Good morning. We started with the target, an archaeal MIP18 family-like domain-containing protein: MSGGAMSEKKRRASLLQVASLLKAWPEPHGQNELNIKAVDLNDGLLRIAIEPSRSQCPCCLLDLAYLRTKLAKKKGIDNVHIEVMGVPAANRWTKSLNR
And this was the antibody we began from, heavy-chain variable domain and then light: VH: QVQLQQSGPELVRPGVSVKISCKGSGYTFTKYKMHWVKQSHAKSLEWIGVFNPQYDKINYNQKFKGRATMTVDKSSSTAYMELARLTSEDSAIYYCARQSGRFSLMTAMAYWGQGTSVTVSS VL: DIVLTQSPASLAVSLGQRATISCRASESLDFLKFKLLNWFQQKPGQPPKLLISAGTTLQSGVPARFIGSGSGTDFSLNIHPVEEDDTAMYFCQQGLYYPYTFGGGTKLEIK

The predicted pose of the binder on its target:
Amino acid sequence: MSGGAMSEKKRRASLLQVASLLKAWPEPHGQNELNIKAVDLNDGLLRIAIEPSRSQCPCCLLDLAYLRTKLAKKKGIDNVHIEVMGVPAANRWTKSLNR
Amino acid sequence: QVQLQQSGPELVRPGVSVKISCKGSGYTFTKYKMHWVKQSHAKSLEWIGVFNPQYDKINYNQKFKGRATMTVDKSSSTAYMELARLTSEDSAIYYCARQSGRFSLMTAMAYWGQGTSVTVSS
Amino acid sequence: DIVLTQSPASLAVSLGQRATISCRASESLDFLKFKLLNWFQQKPGQPPKLLISAGTTLQSGVPARFIGSGSGTDFSLNIHPVEEDDTAMYFCQQGLYYPYTFGGGTKLEIK
């Protein structure tokens, strides 16, 4: 039929893959899961807001950078933007992560 | 004071198009998605689609794809929805609605225009 | 498309009592820990007003007597105590998958 039905089915599949990956992703400091605050997927652009468990942790930033690369490899995901929130340097970390 | 001001009522003949405007004020227009919703009667709400002016991304409900065209004019903070080849079944009130936050999955249509009545006379 | 079935279609409740409106989805609306079901109130001649987002999140300016609950496919909106101003149509709406869809509405009247 129309490409709209295929696009909606593709978006649904991508969201399910994203949820699975995020649920399985170990939080670097032994928390049960990443503190995901928001998710948005719009025409291949995946945006995720995450509050890190620690406010000044370079290993958390590197882990998020790795997460970003793994998410970008999923079908239906063209670009990934990770927004860091809830920490003092959130804007600087967000900029560094998504360059 | 987020406000969405829609254009006035339309009375049209079958087969023509109508273009409805929705002017946003009190917020940064390009930071938030704009939805369009049709209400044919008190219990019939239908989502037409969403325009993300930050990235110029559009998603249409397949039911309206090919007939509905959503555009924006960023300089005037105005969203438009044009519906083509109207029939009597298109007689309804049409709303624009803005997301409460910048992320779609955890936010919802919190700010609504006053509605634009479209009547398609037979 | 995800179908949202509201019940009852109409409800008459005495002032000060509890009103319960049910919304059942044809598929789970869970995404991670989130429950992507919203509730709207609509009075005649007015646009819908968002009451609750993401299952349980009360919107600014909405009285705390509006309580959303549920997960998966089964959701409810509870209004307690019911006040005269609550006479309206109530809609659930899912915001997980496109197209977004609405329930068929529940009319609440104060008897």
């Amino acid at each position: 039929m129309s490409g709209g039905a295929m696009s909606e089915k593709k978006r649904r599949a991508s969201l399910l893959q994203v949820a699975s990956l995020l649920k399985a992703w170990p939080e670097p400091h032994g928390q049960n899961e990443l503190n995901i605050k928001a998710v948005d997927l719009n025409d291949g652009l995946l945006r995720i807001a995450i509050e890190p468990s620690r406010s000044q942790c370079p290993c958390c930033l590197l882990d998020l950078a790795y997460l970003r690369t793994k998410l970008a490899k999923k079908k239906g995901i063209d670009n990934v933007h990770i927004e860091v929130m809830g920490v003092p340097a959130a804007n600087r970390w967000t900029k560094s992560l998504n360059r | 004071q987020v406000q969405l001001q829609q254009s006035g009522p339309e009375l049209v003949r079958p087969g023509v198009s109508v273009k409805i405007s929705c002017k946003g004020s009190g917020y940064t227009f390009t930071k938030y998605k704009m939805h369009w919703v049709k209400q044919s009667h008190a219990k019939s709400l239908e989502w037409i689609g969403v325009f993300n002016p930050q990235y110029d991304k559009i998603n249409y409900n397949q039911k309206f794809k090919g007939r509905a065209t959503m555009t924006v004019d960023k300089s005037s903070s105005t969203a438009y929805m044009e519906l083509a080849r109207l029939t009597s079944e298109d007689s309804a009130i049409y709303y624009c609605a803005r997301q409460s936050g910048r992320f779609s999955l955890m936010t919802a249509m919190a700010y609504w225009g006053q509605g634009t009545s479209v009547t398609v006379s037979s | 498309d995800i179908v949202l079935t509201q019940s009852p279609a109409s409800l008459a409740v005495s002032l000060g009592q509890r009103a319960t409106i049910s919304c059942r989805a044809s598929e789970s609306l869970d995404f991670l820990k989130f429950k992507l079901l919203n509730w709207f109130q609509q009075k005649p001649g007015q646009p819908p007003k968002l009451l609750i987002s993401a299952g349980t999140t009360l919107q600014s300016g909405v009285p705390a007597r509006f309580i959303g609950s549920g997960s998966g496919t089964d959701f409810s909106l509870n209004i307690h105590p019911v006040e005269e101003d609550d006479t309206a149509m109530y809609f659930c709406q899912q915001g997980l998958y496109y197209p977004y869809t609405f329930g068929g509405g529940t009319k609440l009247e104060i008897k």

Residues were numbered straight along each chain. Every binding effect I describe was computed by a structure prediction model; none was measured at the bench.

The site had two faces. The light-chain mostly met target helices, where Leu15, Ala19 and Leu22 offered grease and Glu8, Arg11, Arg12 and Lys23 offered charge. The heavy-chain mostly met strands, including Ala38, Val39, Asp40 and Arg47, with Asp43 in a nearby loop and Glu83 on another strand. The starting antibody was our first parent.

The first mutant carried heavy-chain Leu105Gln and light-chain Glu27Arg, Leu32Phe and Tyr98Phe. In the parent, Leu105 packed against target Val39 and paired with it backbone to backbone. Glu27 formed a salt bridge with target Arg12, Leu32 sat among Ala19, Leu22, Lys23 and Ile36, and Tyr98 lay on Arg11. With these changes made, the binder was predicted to bind far worse, so the parent stayed. The model placed none of the new residues confidently. One likely problem was Arg27, which brought positive charge towards target Arg12.

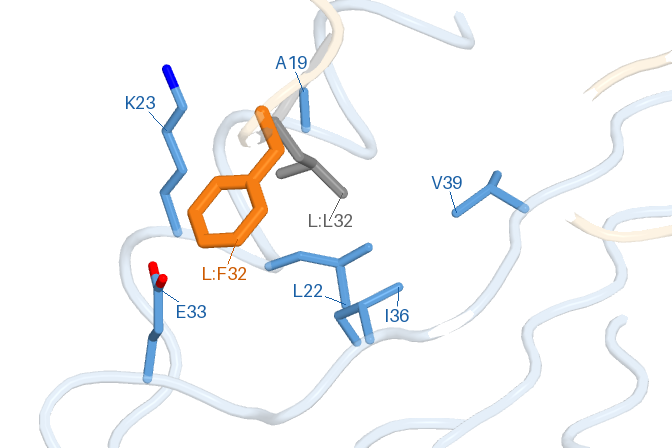
Light-chain Leu32Phe near target Ala19, Leu22, Lys23, Glu33, Ile36 and Val39, with the old side chain gray, the new one orange and the target blue. These views use one predicted model apiece and draw its polar contacts as dashes; the text counts only contacts that most of the models share.

Next came heavy-chain Lys57Thr, Arg102Pro and Ser104Thr, with light-chain Phe31Tyr. Lys57 had bridged to target Asp43, and Arg102 to Glu83, though Arg102 also sat near the like-charged Arg47. Ser104 hydrogen-bonded to Asp40, and Phe31 packed on Leu15, Ala19 and Val39. For this mutant, association with the target was predicted to be favored over the parent's, and it became the new parent. Thr57 made only slight contact, Pro102 made a backbone hydrogen bond to Arg47, and Thr104 kept Asp40. Tyr31 kept its packing and gained a hydrogen bond to the backbone of Leu15, perhaps part of the benefit.

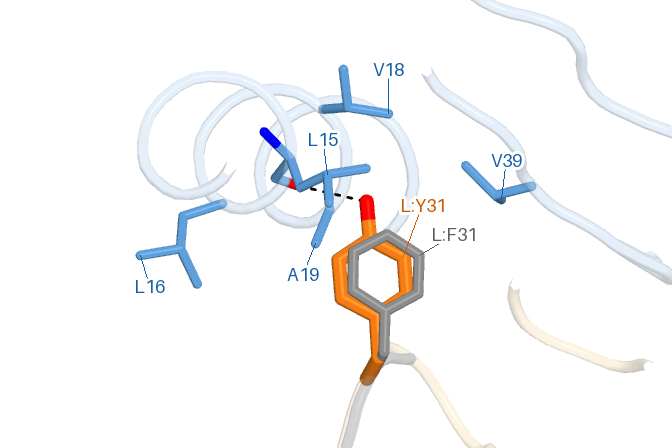
Light-chain Phe31Tyr near target Leu15, Leu16, Val18, Ala19 and Val39.

On that parent we tried heavy-chain Thr57Tyr and Phe103Leu with light-chain Tyr31Leu and Tyr98Glu. Phe103 had packed broadly, from target Ala38 and Asp40 across to Ile48, Ala49 and Glu83. Tyr98 had lain on Arg11, its backbone bonded to Glu8. The binder was altered by these changes, and its predicted grip was greatly loosened. The parent stayed, and no altered residue had a trustworthy placement. Glu98 probably met repulsion from target Glu8.

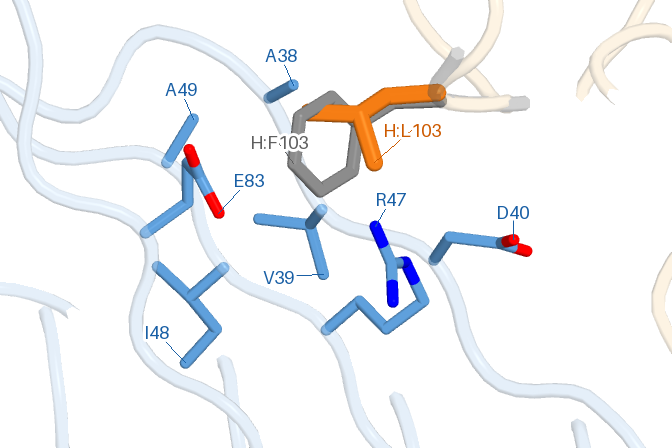
Heavy-chain Phe103Leu near target Ala38, Val39, Asp40, Arg47, Ile48, Ala49 and Glu83.

Another mutant combined heavy-chain Thr57Asn with light-chain Leu32Phe, Leu96Ala and Tyr97Gly. Tyr97 had packed on target Arg12 and Leu15; Leu96 had only grazed Arg11. Together the changes appeared, by prediction, to impair binding badly, and we kept the parent. Again the new contacts could not be read. Gly97 had no side chain to cover Arg12 and Leu15, which may have hurt.

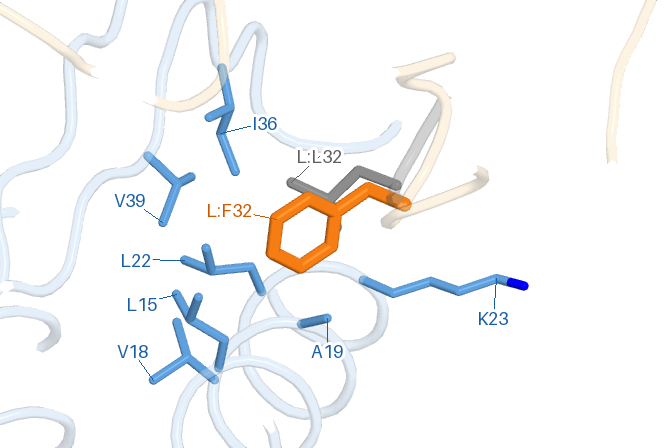
Light-chain Leu32Phe near target Leu15, Val18, Ala19, Leu22, Lys23, Ile36 and Val39.

Then heavy-chain Tyr55Phe and Phe103Tyr met light-chain Phe34Ser and Leu96Asn. Tyr55 had packed on target Leu45 and Arg47, and Phe34 on Ile36 and Lys37. Summary for this mutant: a large predicted setback, with the parent retained. The model was unsure where any of the four replacements went. Small, polar Ser34 was probably a poor substitute for a ring beside Ile36.

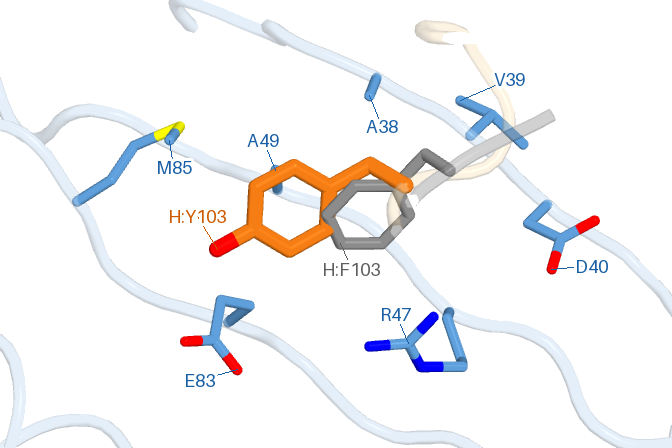
Heavy-chain Phe103Tyr near target Ala38, Val39, Asp40, Arg47, Ala49, Glu83 and Met85.

We turned to heavy-chain Thr57Phe with light-chain Lys33Pro, Tyr97Leu and Tyr98Arg. Lys33 had no steady target contact, while the two tyrosines covered Arg12, Leu15 and Arg11. If these changes were made, the prediction said, the binder would bind far worse; the parent stood. No replacement was located reliably. Arg98 likely suffered from the positive charge of target Arg11.

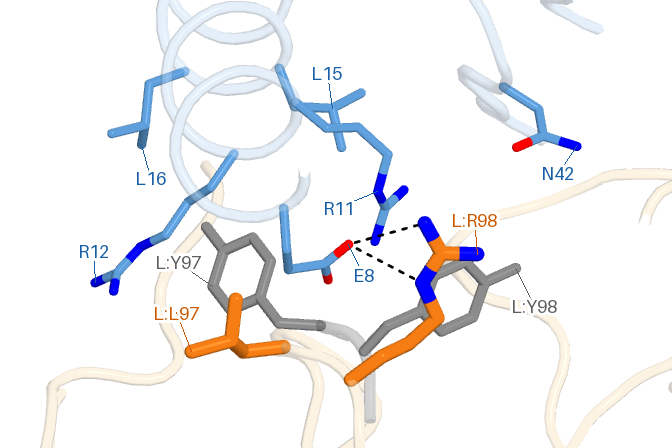
Light-chain Tyr98Arg and Tyr97Leu near target Glu8, Arg11, Arg12, Leu15, Leu16 and Asn42.

The following mutant had heavy-chain Tyr55Thr and Met106Phe, plus light-chain Glu27Gln and Leu96Trp. Met106 had packed on target Ala38 and Val39. Association with the target was predicted to be strongly disfavored relative to the parent, which we kept. This time the contacts were visible. Trp96 gained packing on Arg12, Leu15 and Leu16, but Phe106 kept only Val39, Thr55 merely brushed Asp43, and Gln27 lost the salt bridge. Losing that charge pairing may have outweighed the new packing.

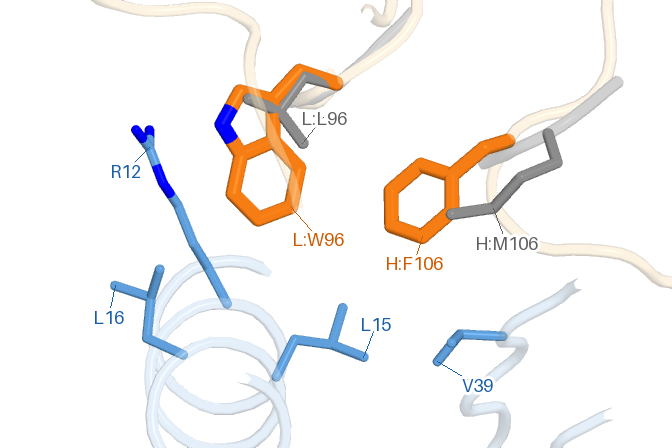
Heavy-chain Met106Phe and light-chain Leu96Trp near target Arg12, Leu15, Leu16 and Val39.

Now heavy-chain Lys33Tyr, Leu105Ile and Met106Gly, with light-chain Thr57Asn. Lys33 had bridged to target Asp40, Leu105 held Val39, and light-chain Thr57 touched nothing steadily. The binder was altered by these changes, and its predicted grip was tightened by a wide margin. This mutant became the parent. Tyr33 packed on Asp40 and hydrogen-bonded to Asp40 and Asn42; Ile105 kept Val39 and added Leu15. Gly106 lost its contacts, and light-chain Asn57 made none. Tyr33's wider set of contacts may have helped, but the changes were never separated.

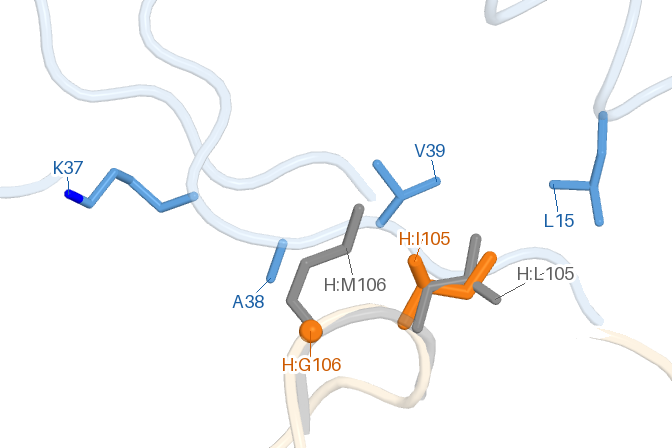
Heavy-chain Leu105Ile and Met106Gly near target Leu15, Lys37, Ala38 and Val39.

From the new parent we made heavy-chain Tyr55Asn and Phe103His with light-chain Tyr31Asp and Phe34Trp. Phe103 now reached Val39 too, and Tyr31 hydrogen-bonded to the backbones of Leu15 and Ala19. These changes appeared, in the model, to impair binding severely, so the parent stayed. The new side chains had no dependable positions. His103, more polar than Phe, was probably less at home against Val39 and Ile48.

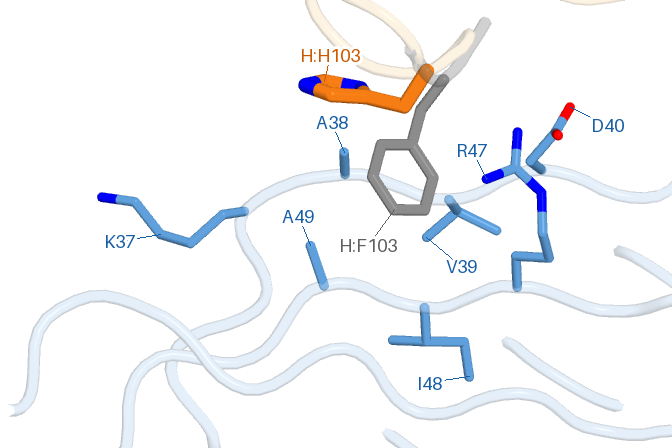
Heavy-chain Phe103His near target Lys37, Ala38, Val39, Asp40, Arg47, Ile48 and Ala49.

Another mutant took heavy-chain Thr57Asn and Pro102Leu, with light-chain Tyr31Gly and Tyr97Asn. Heavy-chain Thr57 now packed on target Asp43, and Pro102 still held Arg47 through its backbone. Summary: a large setback, by prediction, and no change to the parent. The interface at these positions could not be resolved. Gly31 gave up the whole side chain that had covered Leu15, Ala19 and Val39, a plausible cost.

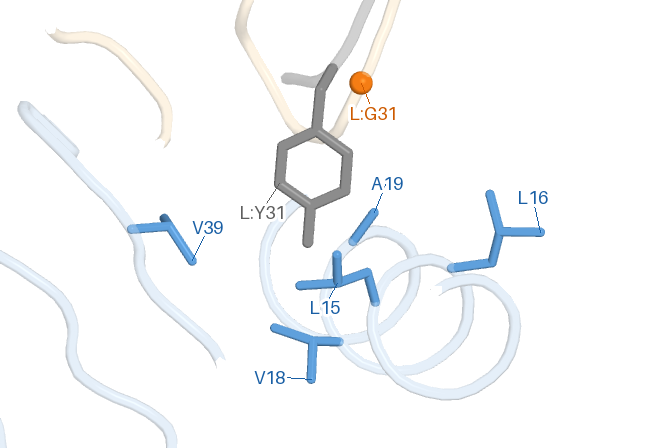
Light-chain Tyr31Gly near target Leu15, Leu16, Val18, Ala19 and Val39.

Four heavy-chain changes followed: Tyr33Arg, Thr57Lys, Pro102Arg and Ile105Leu. They replaced the Tyr33 contacts with Asp40 and Asn42, Thr57's with Asp43, Pro102's with Arg47, and Ile105's with Leu15 and Val39. If they were made, the binder was predicted to bind worse, plainly though not drastically, and the parent was kept. Arg33 bridged to Asp40 and Lys57 to Asp43, while Leu105 held the same contacts as Ile. Arg102, however, sat near the like-charged target Arg47, a likely penalty.

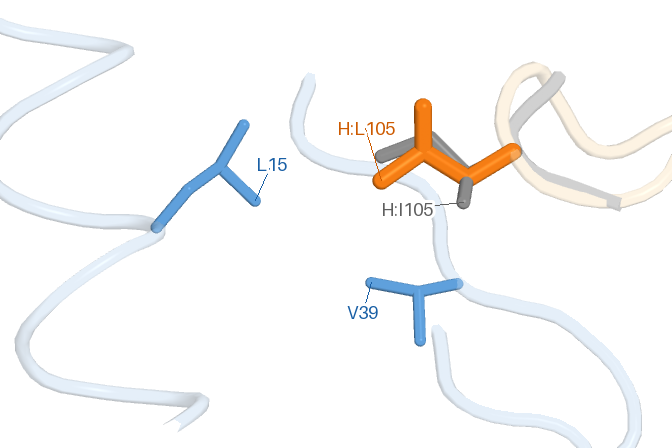
Heavy-chain Ile105Leu near target Leu15 and Val39.

Next, heavy-chain Ile58Met and Ile105Thr joined light-chain Glu27Tyr and Tyr98Asn. Ile58 had made no steady contact; Tyr98 touched Glu8 and Arg11 and hydrogen-bonded to Asn42. Association with the target was predicted to be far less favored than the parent's, and the parent remained. Met58 only skimmed Asn42 and Asp43, Tyr27 lost Arg12, and Asn98 kept Glu8 but not its packing on Arg11. Thr105 bonded to the Val39 backbone yet lost its packing on Leu15 and Val39, perhaps because it was more polar.

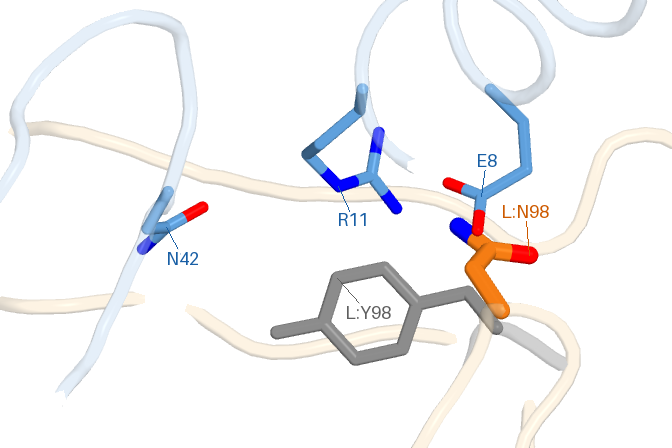
Light-chain Tyr98Asn near target Glu8, Arg11 and Asn42.

Then four light-chain changes: Tyr31Lys, Leu32Tyr, Phe34Ile and Tyr97Lys. The old residues together covered the helix face from Arg12 to Lys23, plus Val39, Ile36 and Lys37. The binder was altered, and its predicted grip was much loosened; we kept the parent. No clear contacts emerged. Lys97 probably clashed in charge with target Arg12.

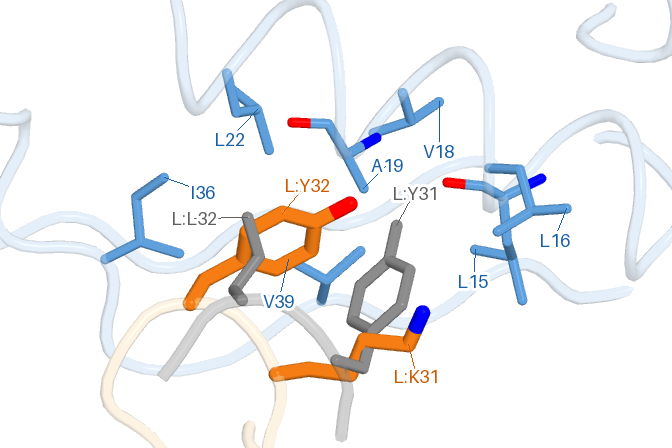
Light-chain Leu32Tyr and Tyr31Lys near target Leu15, Leu16, Val18, Ala19, Leu22, Ile36 and Val39.

We also tried heavy-chain Tyr33Asn, Tyr55Asn and Asn59Lys with light-chain Tyr97Leu. Asn59 had hydrogen-bonded to target Asn42. Together these changes appeared to impair predicted binding greatly, and the parent held. Lys59 gained a salt bridge with Asp43, but Asn33 lost its target contacts, Asn55 barely met Asn42, and Leu97 kept Arg12 but not Leu15. The shorter Asn side chains probably left too little contact.

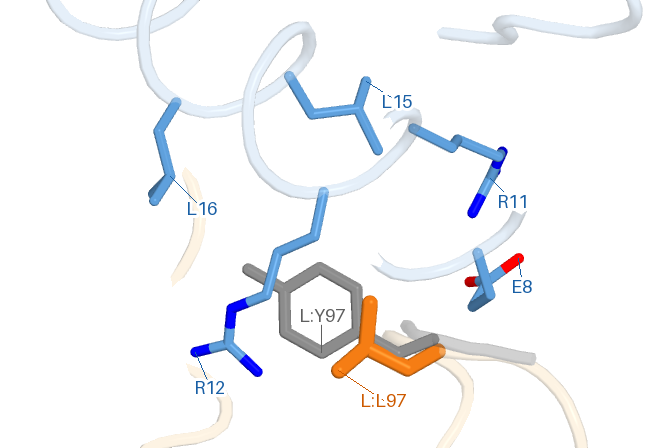
Light-chain Tyr97Leu near target Glu8, Arg11, Arg12, Leu15 and Leu16.

Another mutant carried heavy-chain Thr57Lys and Phe103Tyr with light-chain Tyr31Asp and Leu32Ile. These sat at Asp43, the broad strand patch, the Leu15 and Ala19 surface, and the Leu22 and Ile36 pocket. Summary: a large predicted setback, and the parent stayed. Lys57 regained its bridge to Asp43, and Tyr103 kept most of its packing with a hydrogen bond to Glu83. But Ile32 lost Leu22, Lys23 and Ile36, and Asp31 scarcely touched the helix, where a charged side chain probably suited the greasy surface poorly.

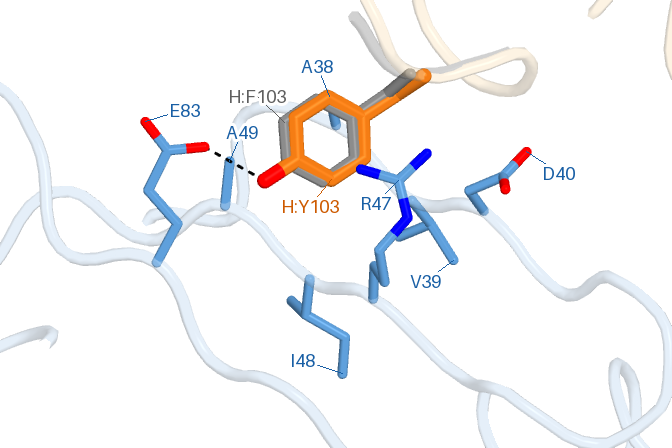
Heavy-chain Phe103Tyr near target Ala38, Val39, Asp40, Arg47, Ile48, Ala49 and Glu83.

So the best design overall was the mutant with heavy-chain Tyr33, Ile105 and Gly106 and light-chain Asn57, built on the earlier Thr57, Pro102, Thr104 and light-chain Tyr31. It was predicted to bind far better than the starting antibody: VH: QVQLQQSGPELVRPGVSVKISCKGSGYTFTKYYMHWVKQSHAKSLEWIGVFNPQYDTINYNQKFKGRATMTVDKSSSTAYMELARLTSEDSAIYYCARQSGPFTIGTAMAYWGQGTSVTVSS VL: DIVLTQSPASLAVSLGQRATISCRASESLDYLKFKLLNWFQQKPGQPPKLLISAGTNLQSGVPARFIGSGSGTDFSLNIHPVEEDDTAMYFCQQGLYYPYTFGGGTKLEIK

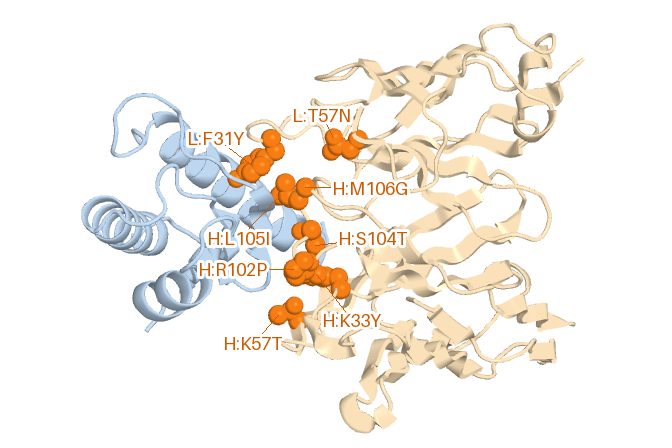
The whole final complex, with the target pale blue, the binder pale orange and the side chains changed from the start shown as orange spheres.

What did this target want? On the light-chain, the predictions favored Tyr31, Leu32 and Phe34 against the greasy helix face and Ile36, Tyr97 and Tyr98 over Arg12, Leu15 and Arg11, and an acid at 27 for Arg12. On the heavy-chain, they favored Phe103 on the strand patch, Ile105 against Leu15 and Val39, Tyr33 and Thr104 at Asp40, and Tyr55 on Leu45 and Arg47. Pro102 came with the gains, and basic residues near Arg47 looked best avoided. So did polar or charged replacements in the greasy pockets, and extra positive charge beside Arg11 and Arg12. A salt bridge to Asp43 was available, but mutants that regained it still fared worse. Since the changes always came in groups, each of these remains a lean, not a proof.